A phenylalanine on a strand of the target lay at the heart of this site, with side chains from the first and second helices of an 80-residue minibinder gathered around it. The target was DctP, a TRAP transporter substrate-binding protein from Alphaproteobacteria. Every structure and outcome here reflects a prediction model's reading of the interface, and none was measured in a lab.

Target sequence: MKHTLKAAFIVASTLLPASQALAQDDPIVWRMSSYAGETWGLWKNIVEPFTNRVNQLSEGRLVIEPYPVGVLAPATQNYEAVLDGTADAAMITPLYAVNEDPANTFYAGHPGGMGPETMLYWLYEGGGQDLLTEFKRDTLGLHSLVGGVVGTELWHSHKEINSVEDLKGLKFRAAGGWASILADEFGAAPVFVTGSEVYQMLDRGGVDVAEWSGPADNQIAGLQKAAKFIIGPGLHFPAGINEFIVKQETWDALPDDLKDVVTTAAKLAVFESYLQSGMQDIVAMEELKAGDNTMEVLPKEVTDAITAAGRTWAMAKAEEQAADGNDWMEKIGESYFAFQDLYADGTSYKHIDGK

Starting binder: SLKDVIEQMRSLKAKGATAEQMEEEYTDLKMFVAWDDSDDVKELIKLAKNVVEAARNGESEEKVKELQQAFIDAAEEVDQ

Folding the sequences together gives this model.
Amino acid sequence: MKHTLKAAFIVASTLLPASQALAQDDPIVWRMSSYAGETWGLWKNIVEPFTNRVNQLSEGRLVIEPYPVGVLAPATQNYEAVLDGTADAAMITPLYAVNEDPANTFYAGHPGGMGPETMLYWLYEGGGQDLLTEFKRDTLGLHSLVGGVVGTELWHSHKEINSVEDLKGLKFRAAGGWASILADEFGAAPVFVTGSEVYQMLDRGGVDVAEWSGPADNQIAGLQKAAKFIIGPGLHFPAGINEFIVKQETWDALPDDLKDVVTTAAKLAVFESYLQSGMQDIVAMEELKAGDNTMEVLPKEVTDAITAAGRTWAMAKAEEQAADGNDWMEKIGESYFAFQDLYADGTSYKHIDGK
Amino acid sequence: SLKDVIEQMRSLKAKGATAEQMEEEYTDLKMFVAWDDSDDVKELIKLAKNVVEAARNGESEEKVKELQQAFIDAAEEVDQ
Repeated sequence: MKHTLKAAFIVASTLLPASQALAQDDPIVWRMSSYAGETWGLWKNIVEPFTNRVNQLSEGRLVIEPYPVGVLAPATQNYEAVLDGTADAAMITPLYAVNEDPANTFYAGHPGGMGPETMLYWLYEGGGQDLLTEFKRDTLGLHSLVGGVVGTELWHSHKEINSVEDLKGLKFRAAGGWASILADEFGAAPVFVTGSEVYQMLDRGGVDVAEWSGPADNQIAGLQKAAKFIIGPGLHFPAGINEFIVKQETWDALPDDLKDVVTTAAKLAVFESYLQSGMQDIVAMEELKAGDNTMEVLPKEVTDAITAAGRTWAMAKAEEQAADGNDWMEKIGESYFAFQDLYADGTSYKHIDGK
Repeated sequence: SLKDVIEQMRSLKAKGATAEQMEEEYTDLKMFVAWDDSDDVKELIKLAKNVVEAARNGESEEKVKELQQAFIDAAEEVDQ
């Protein structure tokens, strides 16, 4: 009798009243497509921590299932995948969207633009994230959150670069607006080389200089073995973002407390990944300095020329876009450059040694 | 210049490149021409996208090579 009553109570209690009350809250499930592969630093430092944190903080009410590049969509088709419902959400880089709308440049490592610390201040205290959110909502019908900040890149070179003149005629593996600046402002020869071929092209002397990523990624790719000089800062890409996107209507349908969970988890992903990736870069630089390479700093003449060229292009393109009825590049650019100047002036006391 | 882009697509076409290799080419092209919003470059990006989609959807090697050739022809015209 005692065992029969326990069995009946357990069956009735665990299967119906208590289990239903705890387990029957309807979980929202998002399938999130990533442009990153499972072996990438971005997957380990951003995708997994973000999705795990949302699942944890929501207590399972919102489950985000991450998918690596190519499973739900190709790397460059995540906007389309979210808009047509192939994915519920995505992690993307605005780099792939600059040619679609040049306002993306300010989130995509604009040449001579904000470094990563300035970017963090701008995003959260300078209105940068709010501008991004409004921009993607109004132009694409997407809700966008900053999910990561990518730090400053490096150059690997067979030749020293001591002046603007030294850039003339250089065969430079380049991407983004840097290719245009190299050709138009410096009389260099930008070279298209796919990421998988950068090491070999640099090693065999097919290019004089290559950029690709930051110190840790470039060390893994072996670029330090291909060319003698390591030159920084790579102001061709001072800092950019990764963003999480979802359809605006899907976002609007979330309960407010789940919106707060996703927003909080995105900020934590930015903070944690920035420190983790930054430490990986610090360790890589220590190892590179101990090796056979010569470390060099870009001359102020070159960094000033990059900054001027980047601002000139952005101002001209923003005016062109505004004339065509799209003022987003003008609006974001005004905020971006004003904040860059404010930060540089306001933090100059931190750099008394001129470094 | 587009000369390097054309030569890499020719190489991929000749060796029967994988969908992953086509995706890499398309991704790097979009970044290389990121500041160019001319109609000619937009068409090139669209043609490169068609190659990637065909390769990922498992279309025939002949169809993928036909689309690769369409990209090469358009890129040569723009480069002139």

That phenylalanine was the target's Phe192. The binder's second helix ran past it and supplied most of the interface, while the following loop reached toward the target's Trp313. Each variant was made from the template, meaning the best design so far, and compared with it.

## Variant 1: D4S

Asp4, in the binder's first helix, rested against the target's Phe192. Replacing it with serine was predicted to boost binding, and D4S entered the template. Ser4 kept the contact and added a hydrogen bond to the Phe192 backbone. A small hydroxyl probably suited the edge of this strand better than a charged carboxylate did.

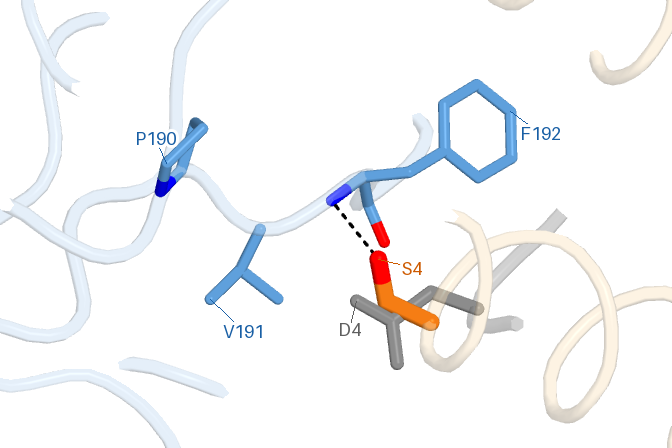
D4S beside the target's Pro190, Val191 and Phe192, with the old side chain in gray, the new one in orange and target residues in blue. In every panel, a dashed line is a polar contact in that particular model; the description keeps to bonds found in a majority of the models.

## Variant 2: E24F

In the second helix, Glu24 lay against the target's Thr194 and Ser196, hydrogen bonding to both the backbone and the side chain of that serine. With phenylalanine in its place, the design was a far poorer predicted binder and was set aside. The model could not place the new ring with confidence. Phenylalanine has no polar group to take over those hydrogen bonds, which likely explained the drop.

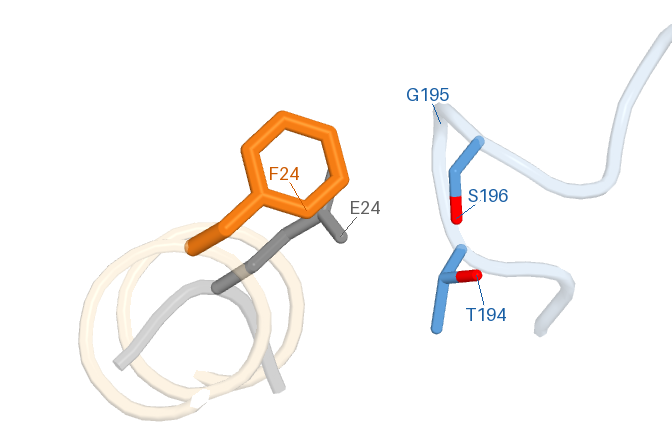
E24F near the target's Thr194, Gly195 and Ser196.

## Variant 3: L29I

The binder's Leu29, another second-helix neighbor of the target's Phe192, became its isomer, isoleucine. This variant was expected to be a weaker binder, so leucine stayed. Ile29 still touched Phe192, and the contacts alone did not explain the result. Branching close to the backbone may have fitted the helix less comfortably.

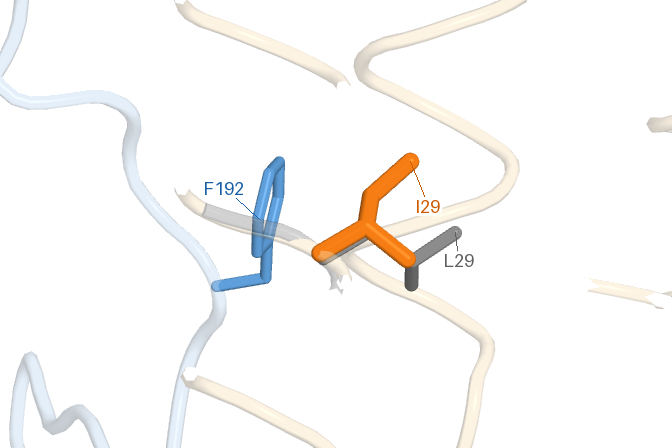
L29I next to the target's Phe192.

## Variant 4: D28Y

Tyrosine replaced Asp28, a second-helix residue that sat against the target's Phe192 and Thr194 and hydrogen bonded to the Gly195 backbone. By the model, the result was much less likely to bind, and the template was retained. Tyr28 had no well-defined position. The bulky ring probably could not fit where a short carboxylate had met the target's main chain.

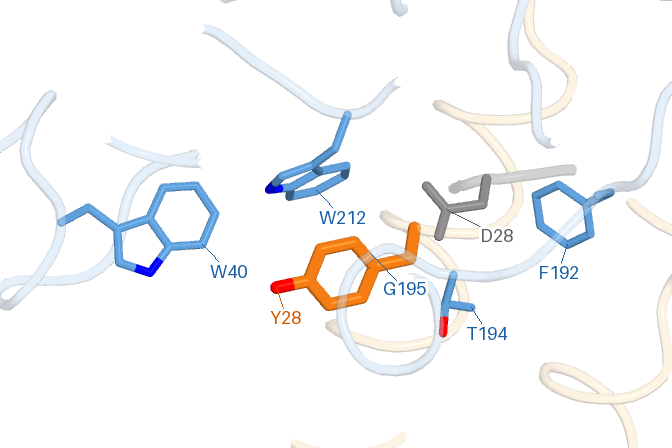
D28Y among the target's Trp40, Phe192, Thr194, Gly195 and Trp212.

## Variant 5: E25F

Glu25, also in the second helix, leaned on the target's Phe192 without forming a hydrogen bond or salt bridge across the interface. Phenylalanine here was predicted to boost binding greatly, and E25F was carried forward. Phe25 contacted both Phe192 and Thr194. The likely benefit came from giving the target's ring an aromatic partner in place of a charge that had nothing on the target to pair with.

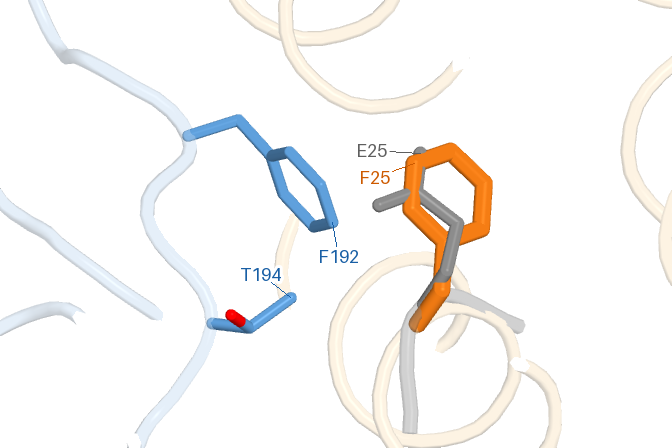
E25F with the target's Phe192 and Thr194.

## Variant 6: F32L

Near the end of the second helix, Phe32 nestled among the target's Ala179, Pro190, Val191 and Phe192. Changing it to leucine gave a much poorer predicted binder, which was not kept. Leu32 reached only Phe192, although the binder's Glu24 picked up a contact with the target's Gly195. Leucine was apparently too small to fill this hydrophobic hollow.

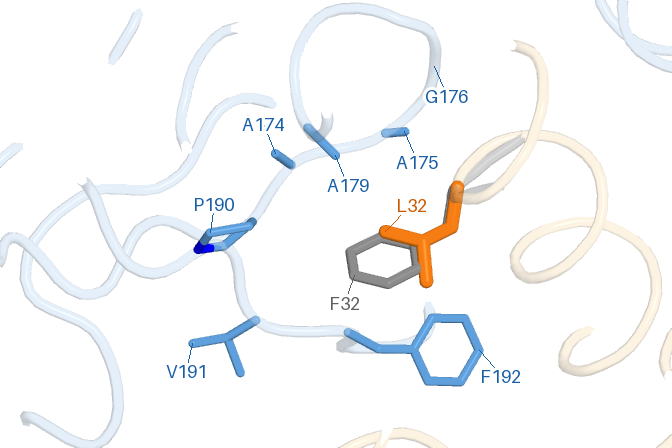
F32L amid target residues including Ala179, Pro190, Val191 and Phe192.

## Variant 7: E23S/A34G/R56Y

This variant altered the second helix, the loop and the third helix together. Glu23 had touched the target's Pro74 and hydrogen bonded to Ala75 and Thr76, while Ala34 lay against the target's Val98 and Gly176. Arg56 had also met Pro74 and bonded to the backbone of the target's Gly70. The combination was expected to bind far more weakly, leaving the template unchanged.

Ser23 only grazed Pro74 and Ala75. Gly34 made a backbone-to-backbone hydrogen bond with the target's Asn99 but lost alanine's packing, and Tyr56 kept just the Pro74 contact. Elsewhere, the binder's Gln8 gained a bond to the Phe192 backbone, and its Trp35 exchanged the target's Ser180 for Thr105. Losing Glu23's hydrogen bonds was a plausible cause, but no mutation was tested alone.

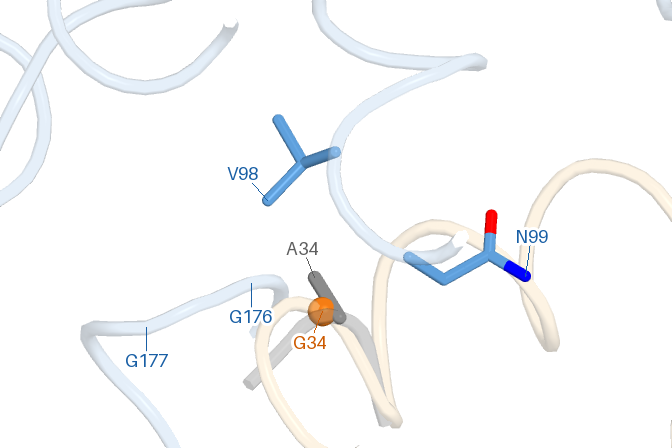
A34G beside the target's Val98, Asn99, Gly176 and Gly177.

## Variant 8: F32Y

Tyrosine added a hydroxyl to the binder's Phe32, the ring lodged between the target's Ala179 and the strand from Pro190 to Phe192. Predicted binding was about the same, and the template kept phenylalanine. Tyr32 still pressed against Ala179, Val191 and Phe192, and now hydrogen bonded to the Pro190 backbone. Taken with the leucine result, this suggested that the ring was what mattered, and that the hydroxyl was simply tolerated.

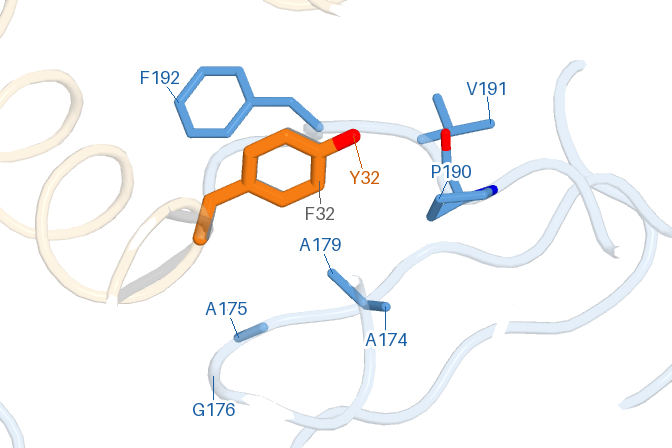
F32Y with nearby target residues, including Ala179, Pro190, Val191 and Phe192.

## Variant 9: K30E

Lys30, in the second helix, touched the target's Thr76, hydrogen bonded to the Tyr96 backbone and formed a salt bridge with Glu100. Reversing its charge was predicted to diminish binding, so lysine remained. Glu30 merely brushed Thr76, and the binder's Tyr26, Ala34 and Arg56 also lost contacts, though Gln8 gained a hydrogen bond. Glutamate could not donate lysine's hydrogen bond and may have been repelled by Glu100.

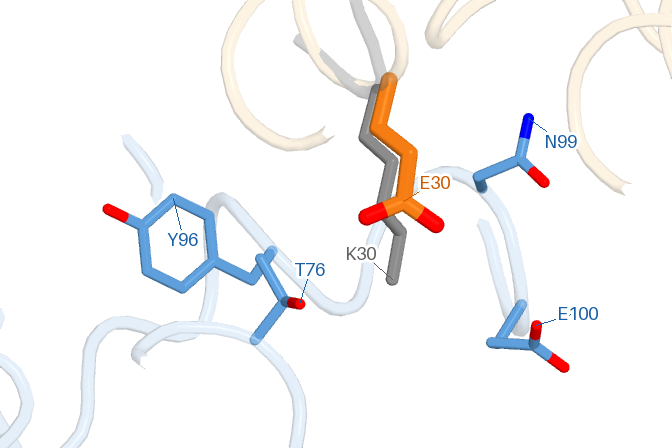
K30E near the target's Thr76, Tyr96, Asn99 and Glu100.

## Variant 10: E24K

The opposite charge swap was made at the binder's Glu24, which touched the target's Thr194 and hydrogen bonded to Ser196. The model rated this variant far less likely to bind, and it was dropped. Lys24 made no lasting contact with the target. Like phenylalanine, lysine cannot accept hydrogen bonds through its side chain, so both results pointed to a need for an acceptor facing Ser196.

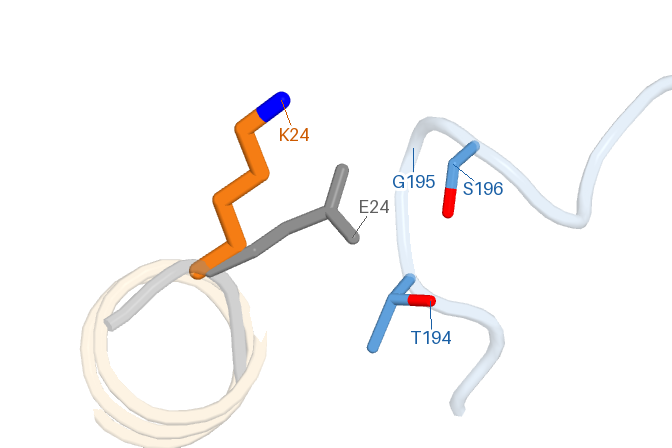
E24K alongside the target's Thr194, Gly195 and Ser196.

## Variant 11: L29F/A34M/R56Y

Here the mutations fell on the binder's Leu29, Ala34 and Arg56. On the target, the leucine had touched Phe192, the alanine Val98 and Gly176, and the arginine Pro74 and the Gly70 backbone. Together they made a better predicted binder, which became the template.

Phe29 and Met34 kept their predecessors' partners, while Tyr56 held Pro74 without the bond to Gly70. The binder's Glu23 gained packing against the target's Ala75, but its Ser4, Lys30 and Met31 lost contact with Val191, Glu100 and Tyr96, respectively. Larger nonpolar side chains may have covered the same patches more fully, though no single mutation could be credited. R56Y had now appeared in both a favored and a disfavored combination, and its own effect remained unknown.

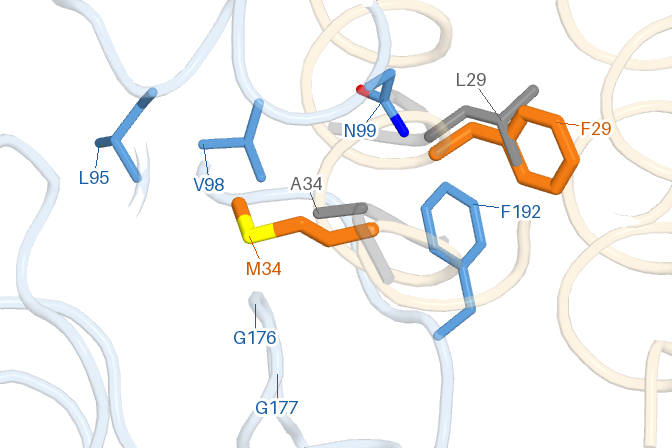
A34M and L29F with target residues including Val98, Gly176 and Phe192.

## Variant 12: M34K

The loop's Met34, lying against the target's Val98 and Gly176, was exchanged for lysine. A much weaker binder was expected, and methionine stayed. Lys34 kept both contacts and even added hydrogen bonds, from its backbone to the target's Asn99 and from its side chain to the Ala108 backbone. The contacts therefore did not explain the loss, but partly burying a charge may have cost more than those bonds returned.

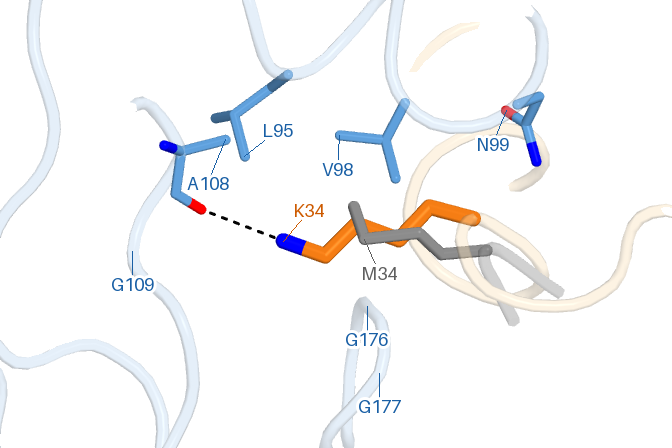
M34K among target residues including Val98, Asn99, Ala108 and Gly176.

## Variant 13: W35V

Next along the loop, Trp35 spread across the target's Pro111, Gly177, Ser180, Ile181 and Trp313. Valine in this position was predicted to diminish binding sharply and was not adopted. Val35 reached only Ser180 and Trp313, and new contacts from the binder's Gln8 to the target's Val193 and Thr194 did not compensate. The pocket seemed to need the breadth of an indole ring.

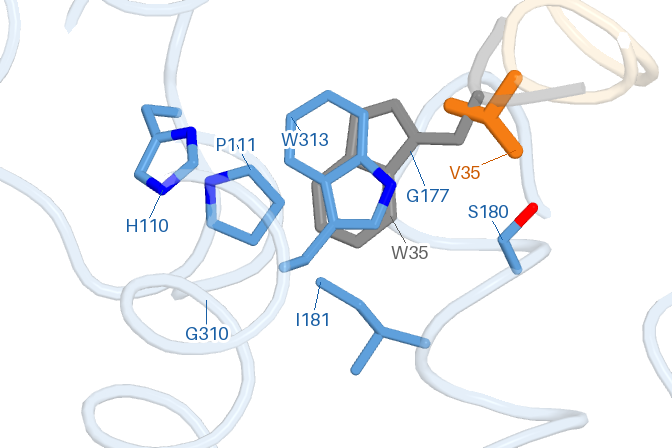
W35V with target residues including Pro111, Gly177, Ser180, Ile181 and Trp313.

## Variant 14: M34W

Tryptophan took the place of the binder's Met34, over the target's Val98 and Gly176. This made the design far less likely to bind, by the model, and the template stood. Trp34 kept those partners, extended to the target's Thr105, Ala108 and Gly177, and bonded through its backbone to Asn99. The wider contact gave no obvious reason for the drop. Perhaps the rigid ring strained the loop where flexible methionine could adapt.

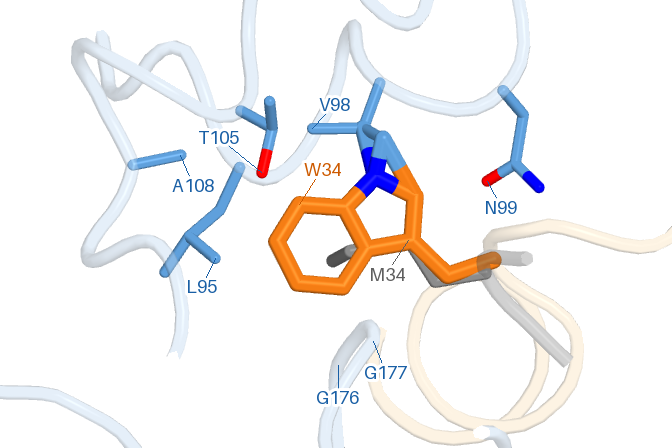
M34W amid target residues including Val98, Asn99, Thr105, Ala108 and Gly176.

## The best design and what the target wanted

The best design overall was variant 11, carrying D4S/E25F/L29F/A34M/R56Y. It was a far better predicted binder than the start, and the model was confident in its interface.

Final binder: SLKSVIEQMRSLKAKGATAEQMEEFYTDFKMFVMWDDSDDVKELIKLAKNVVEAAYNGESEEKVKELQQAFIDAAEEVDQ

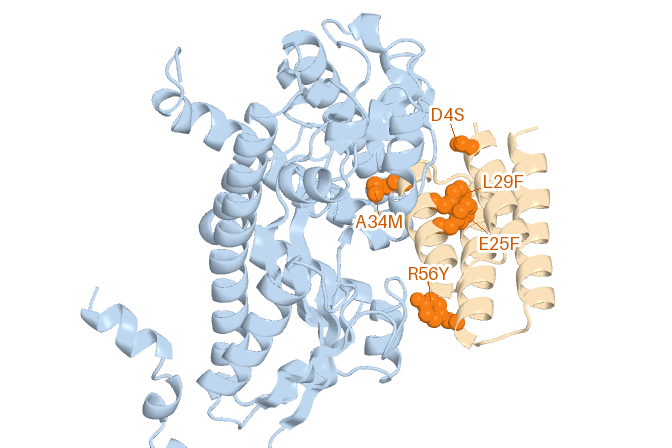
The final complex, with the target in pale blue, the binder in pale orange and side chains that differ from the start as orange spheres.

The predictions favored a binder that surrounded the target's Phe192 with nonpolar surface, especially phenylalanine at binder position 25 and phenylalanine or tyrosine at 32, with a small serine at 4 bonding to the strand. In the loop, they favored tryptophan at 35, spanning the pocket by the target's Trp313, and a flexible, uncharged methionine at 34. Phe29 and Tyr56 were supported only as part of a combination.

Polar residues appeared valuable where they had specific partners: the binder's Glu24 at the target's Ser196, Asp28 at the Gly195 backbone, Lys30 at the Tyr96 backbone and, less certainly, Glu23 at Ala75 and Thr76. The model disfavored rings at 24 and 28, charge reversals at 24 and 30, isoleucine at 29, smaller side chains at 32 and 35, and a positive charge or a large ring at 34, even when that change added contacts.